User: Which surface does this minibinder cover on its target, a Rib/alpha-like domain-containing protein from Lactobacillales?

Target sequence: ETPDPKKSIGNVGDLPEGTKFEFKTPVDTTTPGDKDATVVVTYPDGSKDEVPVKVTVTDPRTDADKNTPTPKEQTVNVGETPDPKKSIGNVGDLPEGTKFEFKTPVDTTTPGDKDATVVVTYPDGSKDEVPVKVTVTDPRTDADKNTPTPKEQTVNVGETPDPKKSIGNVGDLPEGTKFE

Starting binder, 72 residues: SEREREKENASILRNIDLYRRTSRIIKTKAKQERLYKAFVAEFGPKVERSPEIREAYLEVKGEMEERIRELQ

A model of the two together, with the target as the first chain:
Amino acid sequence: ETPDPKKSIGNVGDLPEGTKFEFKTPVDTTTPGDKDATVVVTYPDGSKDEVPVKVTVTDPRTDADKNTPTPKEQTVNVGETPDPKKSIGNVGDLPEGTKFEFKTPVDTTTPGDKDATVVVTYPDGSKDEVPVKVTVTDPRTDADKNTPTPKEQTVNVGETPDPKKSIGNVGDLPEGTKFE
Amino acid sequence: SEREREKENASILRNIDLYRRTSRIIKTKAKQERLYKAFVAEFGPKVERSPEIREAYLEVKGEMEERIRELQ
Repeated sequence: ETPDPKKSIGNVGDLPEGTKFEFKTPVDTTTPGDKDATVVVTYPDGSKDEVPVKVTVTDPRTDADKNTPTPKEQTVNVGETPDPKKSIGNVGDLPEGTKFEFKTPVDTTTPGDKDATVVVTYPDGSKDEVPVKVTVTDPRTDADKNTPTPKEQTVNVGETPDPKKSIGNVGDLPEGTKFE
Repeated sequence: SEREREKENASILRNIDLYRRTSRIIKTKAKQERLYKAFVAEFGPKVERSPEIREAYLEVKGEMEERIRELQ
């Protein structure tokens, strides 16, 4: 906020009543750091002193207060380990040294949409948690994953055999499997 | 291809939902405003891809605007 020039003078109580204090030029408080400044002390008789001073400007906000990581969906194959950084859309806007990790390991052993959380840890130790989604795909086909077993079928002369009855593990095969 | 466009549209809808969920956990006006700007920039150009995208976009945009009004 706006600094008080009176606070930069250590002996205010020794000065004449009615003494006024002002910064010679406004102190820049838009960036943190030590700022060189000058306080003009105007006495009741109109005479003045100029006092070189330092004003320390601090930023109380954390890295997390200053940044908003954005979510981004990523897709991996079954068995791959997803990189948590790829679930964040604005990595380049975040402070150098920011770290990314999944809050809990993402299960990529089965296909499907997996809800997850990325913990973003900034250089100052502050954190954000970002809800994300990792889509896990299986590149193998149903034929790659299943092995139908043969089963003997007997029919009478003139009958049409049912191809499904020649398969021994129908209950293990995916819903919607066709036999012909 | 039409199949590729459908996959892209589905991905867009899922990412819009992720922004909604992120918006709901943000506790400060400044963080919410930054998310809102990113949301509009990313998804605003995509609203004409399908009616579903336009509807989802406007709904989440409105929720974010309400959150901004509520936060300090």

Advisor: It covers a short helix and the following loop, from target Ala64 to Glu73, along with neighbouring strands that carry Asp115 and the stretch from Asp128 to Lys133. The surface mixes charged side chains with nonpolar ones, including Pro71 and Pro131. The binder's first helix lies across the loop and strands, while its second meets the region around target Thr68. All structures and outcomes here come from a model's predictions, with no experiment behind them.

User: The starting binder is the parent sequence until something scores above it. What does N15K do in the first round?

Advisor: Binder Asn15 hydrogen-bonds to the backbone of target Glu73. With lysine there, predicted binding is far weaker. The model cannot place the binder reliably, so there are no new contacts to read. Possibly the long, charged side chain cannot stand in for a short amide so close to the target backbone.

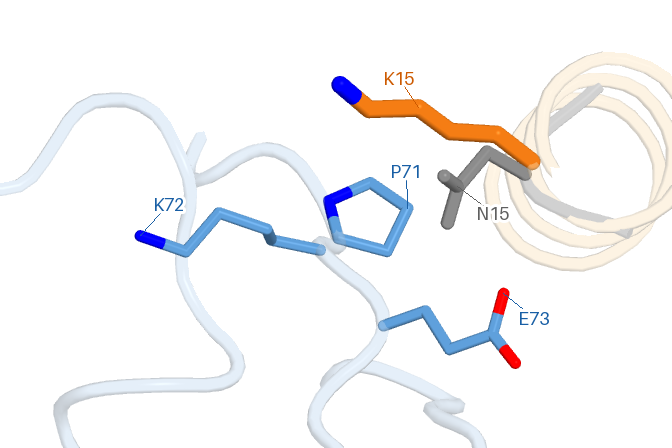
The N15K site is shown with the old side chain in gray, the new one in orange, and target Pro71, Lys72 and Glu73 in blue. Each close-up shows one of several predicted models, with close polar atoms joined by dashes; the description keeps to bonds found in a majority of the models.

User: What about R14K, next door?

Advisor: Binder Arg14 rests against target Glu73 and forms a salt bridge with it. The replacement scores above the parent sequence and is carried forward. Lys14 keeps those contacts, adds a salt bridge to target Asp113 and touches target Lys133. Its slimmer tip may fit better between the two acids, though the added bridge need not be the cause.

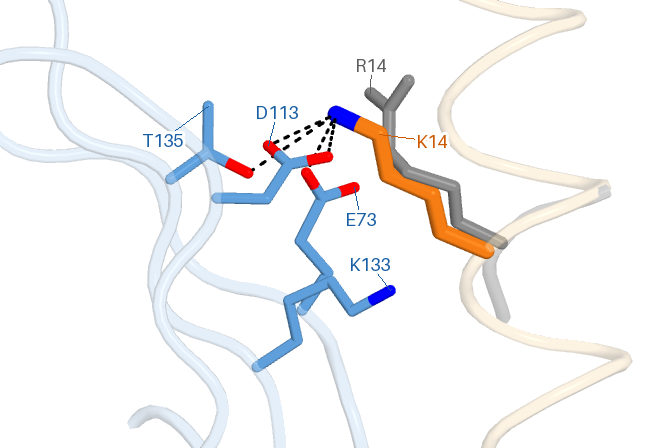
R14K is shown beside target Glu73, Asp113, Lys133 and Thr135.

User: How do K14N, I25R and R34K fare together?

Advisor: Binder Lys14 bridges target Glu73 and Asp113, and binder Ile25 grazes target Glu129 and Pro131. Binder Arg34 lies along target Lys66 and Asn67, hydrogen-bonding to Thr68 and the Asp65 backbone. The modelled interaction gets weaker, so the parent sequence stays. Arg25 gains a salt bridge to target Glu129, but Asn14 reaches only Glu73, and Lys34 makes just a hydrogen bond to the Lys66 backbone. The losses probably outweigh the gain, although no replacement can be singled out.

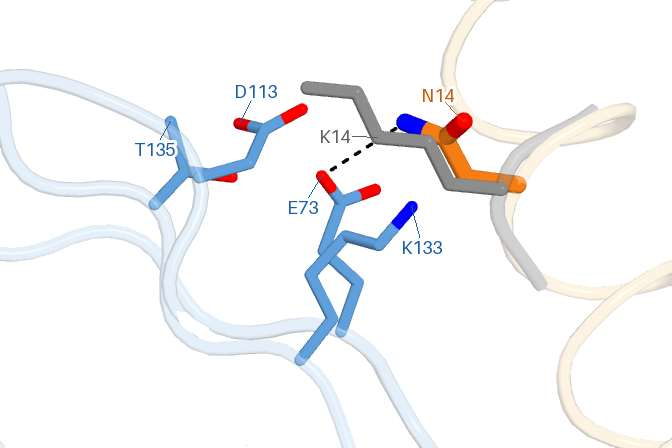
K14N appears with target Glu73, Asp113, Lys133 and Thr135.

User: And S11Y with I25H?

Advisor: Binder Ser11 hydrogen-bonds to target Glu73, while binder Ile25 sits at the edge of target Glu129 and Pro131. This pair is expected to be a much weaker binder. Tyr11 leans on Glu73 and bonds to its backbone, and His25 rests on Pro131. These contacts do not explain the drop, and either replacement could be responsible.

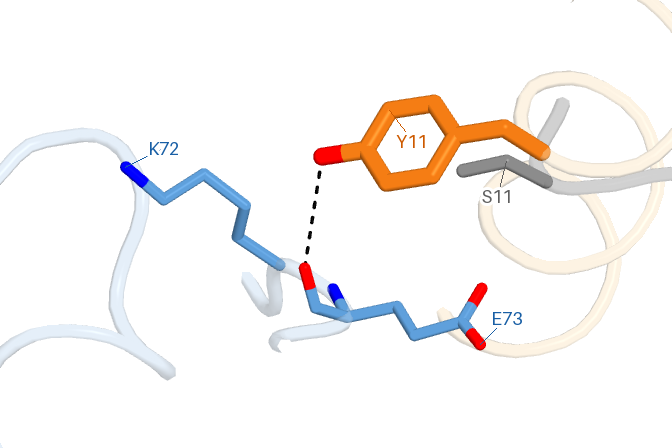
S11Y is drawn near target Lys72 and Glu73.

User: What happens with R69K?

Advisor: Arg69, in the binder's third helix, makes no lasting contact with the target. Predicted binding is about the same, and the replacement is not kept. Lysine also stays off the target and preserves the charge, which probably accounts for the result.

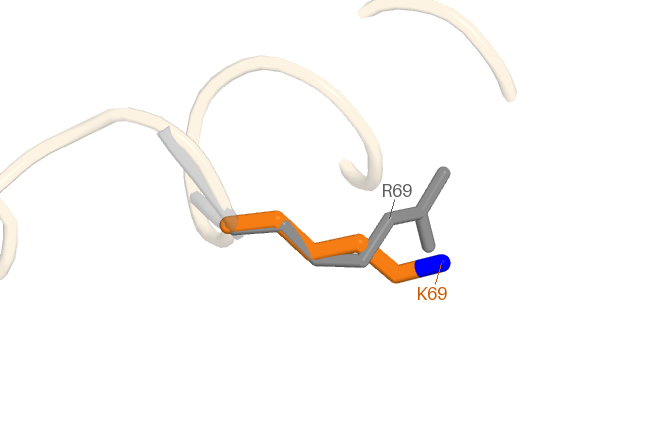
R69K is shown with no target residue close enough to draw.

User: Suppose R69K comes with S11H and M64I.

Advisor: Binder Ser11 has its hydrogen bond to target Glu73, whereas Met64 and Arg69 lie in the binder's third helix, off the interface. By the model, this design is more likely to bind, and all three replacements enter the parent sequence. His11 both hydrogen-bonds to Glu73 and presses against it, and binder Leu18 gains contact with target Lys72. Histidine is a plausible contributor, offering a compact ring that is still polar. However, this round does not separate it from the other two replacements.

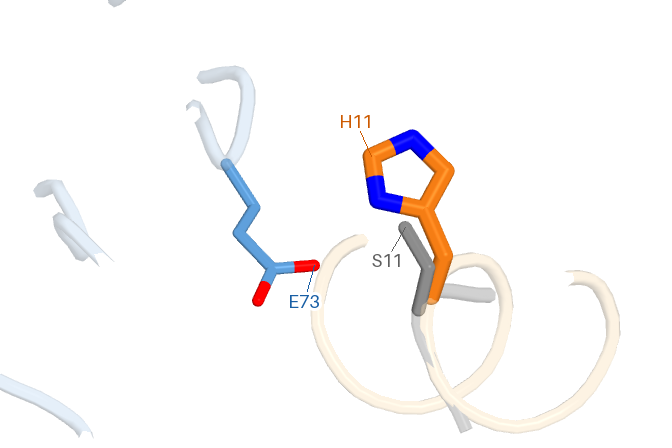
S11H is shown next to target Glu73.

User: What comes of N9D and T22W?

Advisor: Binder Asn9 has no regular partner on the target, and binder Thr22 sits against target Pro71 and Pro131. Predicted binding is stronger, so both replacements are carried forward. Asp9 remains out of contact. Trp22 keeps both prolines, spreads over target Asp128, Glu129 and Val130, and hydrogen-bonds to the Pro69 backbone. Elsewhere, binder Lys14, Asn15 and Lys31 pick up contacts with target Lys133, Lys72 and Thr68, respectively.

Tryptophan seems the likelier source of the gain, since its broad ring suits proline surfaces and its NH can donate to a backbone carbonyl. Neither replacement is tested alone, though.

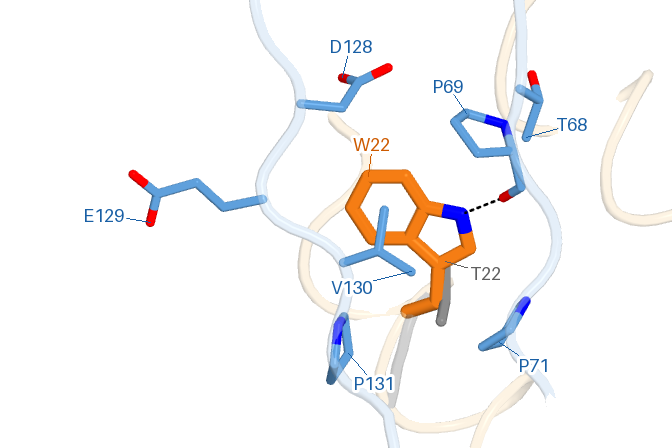
T22W is drawn among target Pro69, Pro71 and Asp128 through Pro131.

User: Does K7R change anything?

Advisor: Lys7 is in the binder's first helix but does not engage the target. The variant scores level with the parent sequence and is set aside. Arg7 finds no partner either, so the exchange presumably leaves the interface alone.

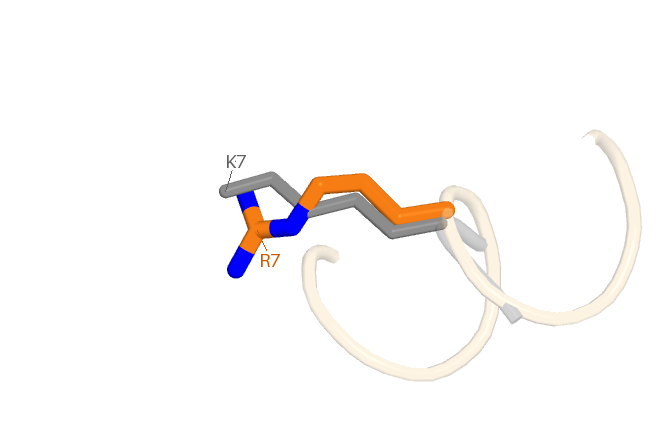
K7R appears with no target residue near enough to include.

User: And R24K?

Advisor: Binder Arg24, further along that helix, also lacks a consistent target contact. The modelled interaction is essentially unchanged, and arginine stays. Lys24 carries the same charge and is just as uninvolved, which is the likely reason.

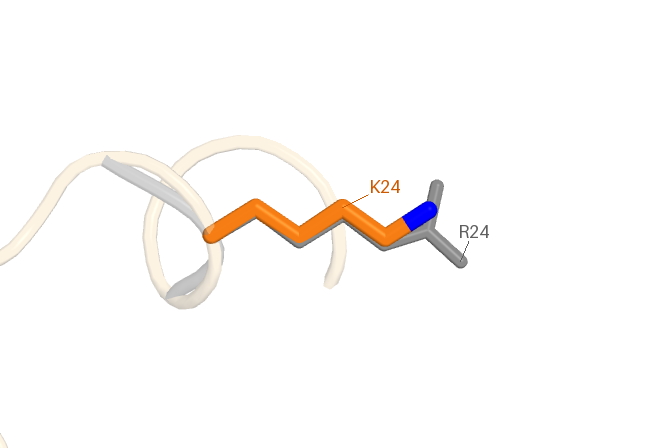
R24K is shown without target residues, as none lies close enough.

User: What does the round with K14Y, W22T and K31D give?

Advisor: Binder Lys14 pairs with target Glu73 and Asp113, and binder Trp22 spans the two target prolines. Binder Lys31 forms a salt bridge with target Asp128, hydrogen-bonds to the Ala64 and Asn67 backbones, and holds Thr68 through its own backbone. The design is far less likely to bind, by the model, which finds no dependable arrangement for the complex. Aspartate at binder position 31 would bring a negative charge toward Asp128 and the backbone carbonyls, and threonine would give up the tryptophan's reach. Both could hurt, but their effects cannot be separated from that of Tyr14.

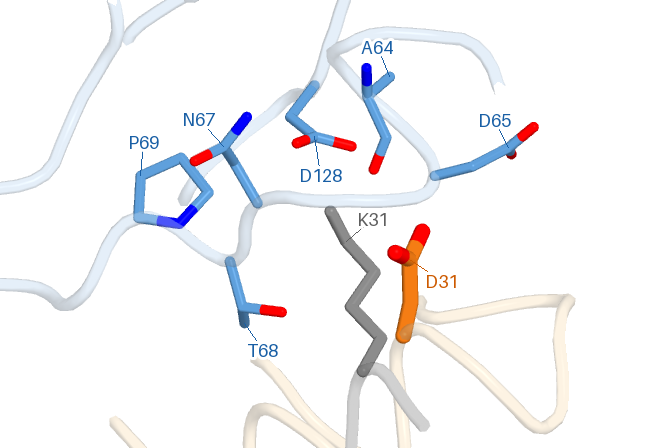
K31D is shown with target Ala64, Asn67, Thr68 and Asp128 among its neighbours.

User: How about N15G, R21Y and I25P?

Advisor: Binder Asn15 touches target Lys72 and bonds to the Glu73 backbone. Binder Arg21 forms a salt bridge with target Asp115 and, like binder Ile25, rests on target Pro131. This combination scores far below the parent sequence, and its placement on the target is too uncertain to describe. Glycine and proline both tend to destabilize helices, so the binder's first helix may suffer on top of losing polar contacts. The share of each replacement is unknown.

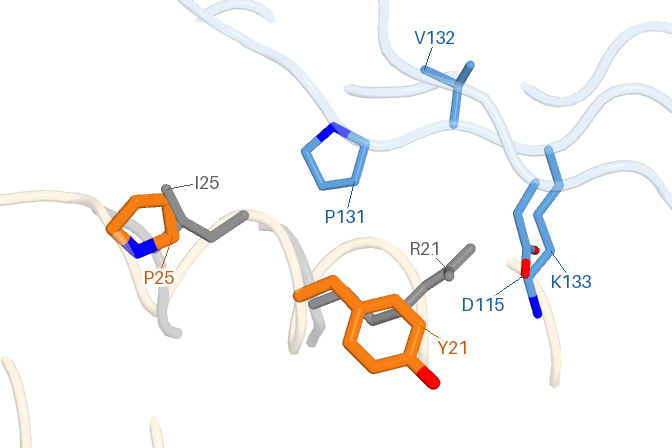
R21Y and I25P are drawn beside target Asp115, Pro131, Val132 and Lys133.

User: What does K14T do by itself?

Advisor: Binder Lys14 touches target Glu73 and Lys133 and has salt bridges to Glu73 and Asp113. Predicted binding holds about steady, and the parent sequence keeps lysine. Thr14 still contacts Glu73 and Lys133, but both bridges are gone. They therefore appear dispensable in this background, which cautions against explaining the earlier R14K gain by charge pairing alone. Contact with Lys133, shared by lysine and threonine, may matter more.

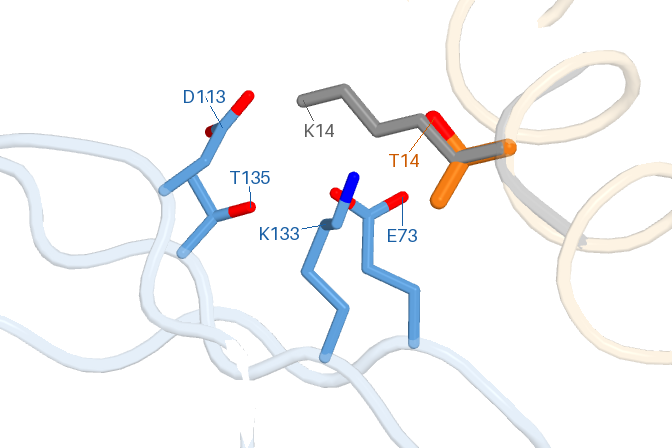
K14T appears alongside target Glu73, Asp113, Lys133 and Thr135.

User: And R21K?

Advisor: Binder Arg21 bridges to target Asp115 and lies on Pro131, close to the like charge of target Lys133. The variant is expected to bind about as well as the parent sequence and is not adopted. Lys21 loses the salt bridge while staying on Pro131 and near Lys133. That suggests the bridge adds little, as is common for ion pairs exposed to water.

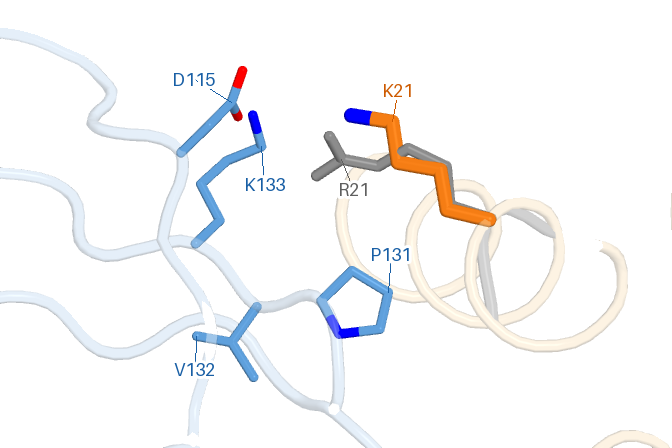
R21K is shown near target Asp115, Pro131, Val132 and Lys133.

User: What follows from L35I?

Advisor: Leu35, in the binder's second helix, sits against target Thr68. The modelled interaction gets much weaker. Ile35 still touches Thr68, so the contacts offer no explanation. Isoleucine branches closer to the backbone, which might disturb the helix or how it seats on the target.

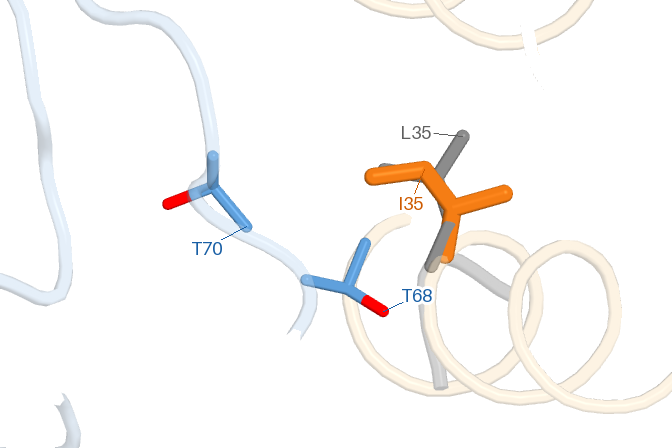
L35I is drawn with target Thr68 and Thr70.

User: What about N15Y?

Advisor: Binder Asn15 contacts target Lys72 and hydrogen-bonds to the Glu73 backbone. With tyrosine, the design scores far below the parent sequence. Tyr15 touches target Pro71, Lys72, Glu73 and Lys133, bonding to the backbones of all but the proline. Meanwhile binder Lys14 loses Glu73, and binder Leu18 trades target Lys72 for Pro131. The bulky ring may gain its contacts by shifting the helix out of place. Together with N15K, this suggests that the position has little room for a longer side chain.

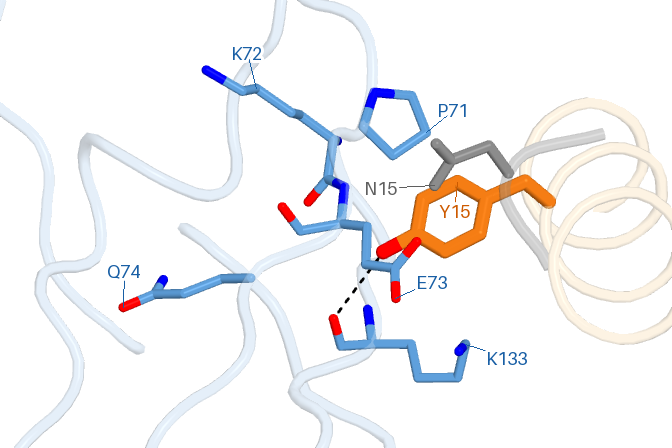
N15Y is shown among target Pro71, Lys72, Glu73, Gln74 and Lys133.

User: Which design comes out best overall?

Advisor: It is the one carrying N9D, S11H, R14K, T22W, M64I and R69K. Its predicted binding is far stronger than that of the starting binder, and the model is confident about the interface.

Final sequence: SEREREKEDAHILKNIDLYRRWSRIIKTKAKQERLYKAFVAEFGPKVERSPEIREAYLEVKGEIEERIKELQ

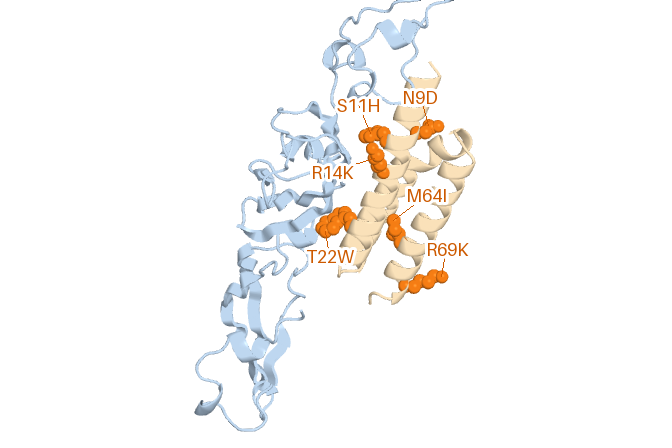
The whole final complex is shown with the target in pale blue, the binder in pale orange, and side chains that differ from the start as orange spheres.

User: So what does this target want from a binder?

Advisor: The predictions favor a first helix that covers target Pro71 and Pro131 with nonpolar and aromatic side chains: Leu18, Tyr19, Trp22 and Ile25. Near target Glu73, they favor a short amide at binder position 15, and the best design has a polar ring, histidine, at 11. Binder position 14 does better with lysine than arginine and accepts threonine in the final background, while 21 takes arginine or lysine, so the salt bridges at these positions look optional.

On the binder's second helix, the predictions favor leucine at 35 against target Thr68. Binder Lys31 and Arg34 supply long, positive hydrogen-bond donors to the backbone of the target's short helix, though neither is tested alone.

The clearest things to avoid are lysine or tyrosine at binder position 15 and isoleucine at 35. Combined replacements also argue, less directly, against an acid at 31, glycine or proline within the first helix, and Tyr11 paired with His25.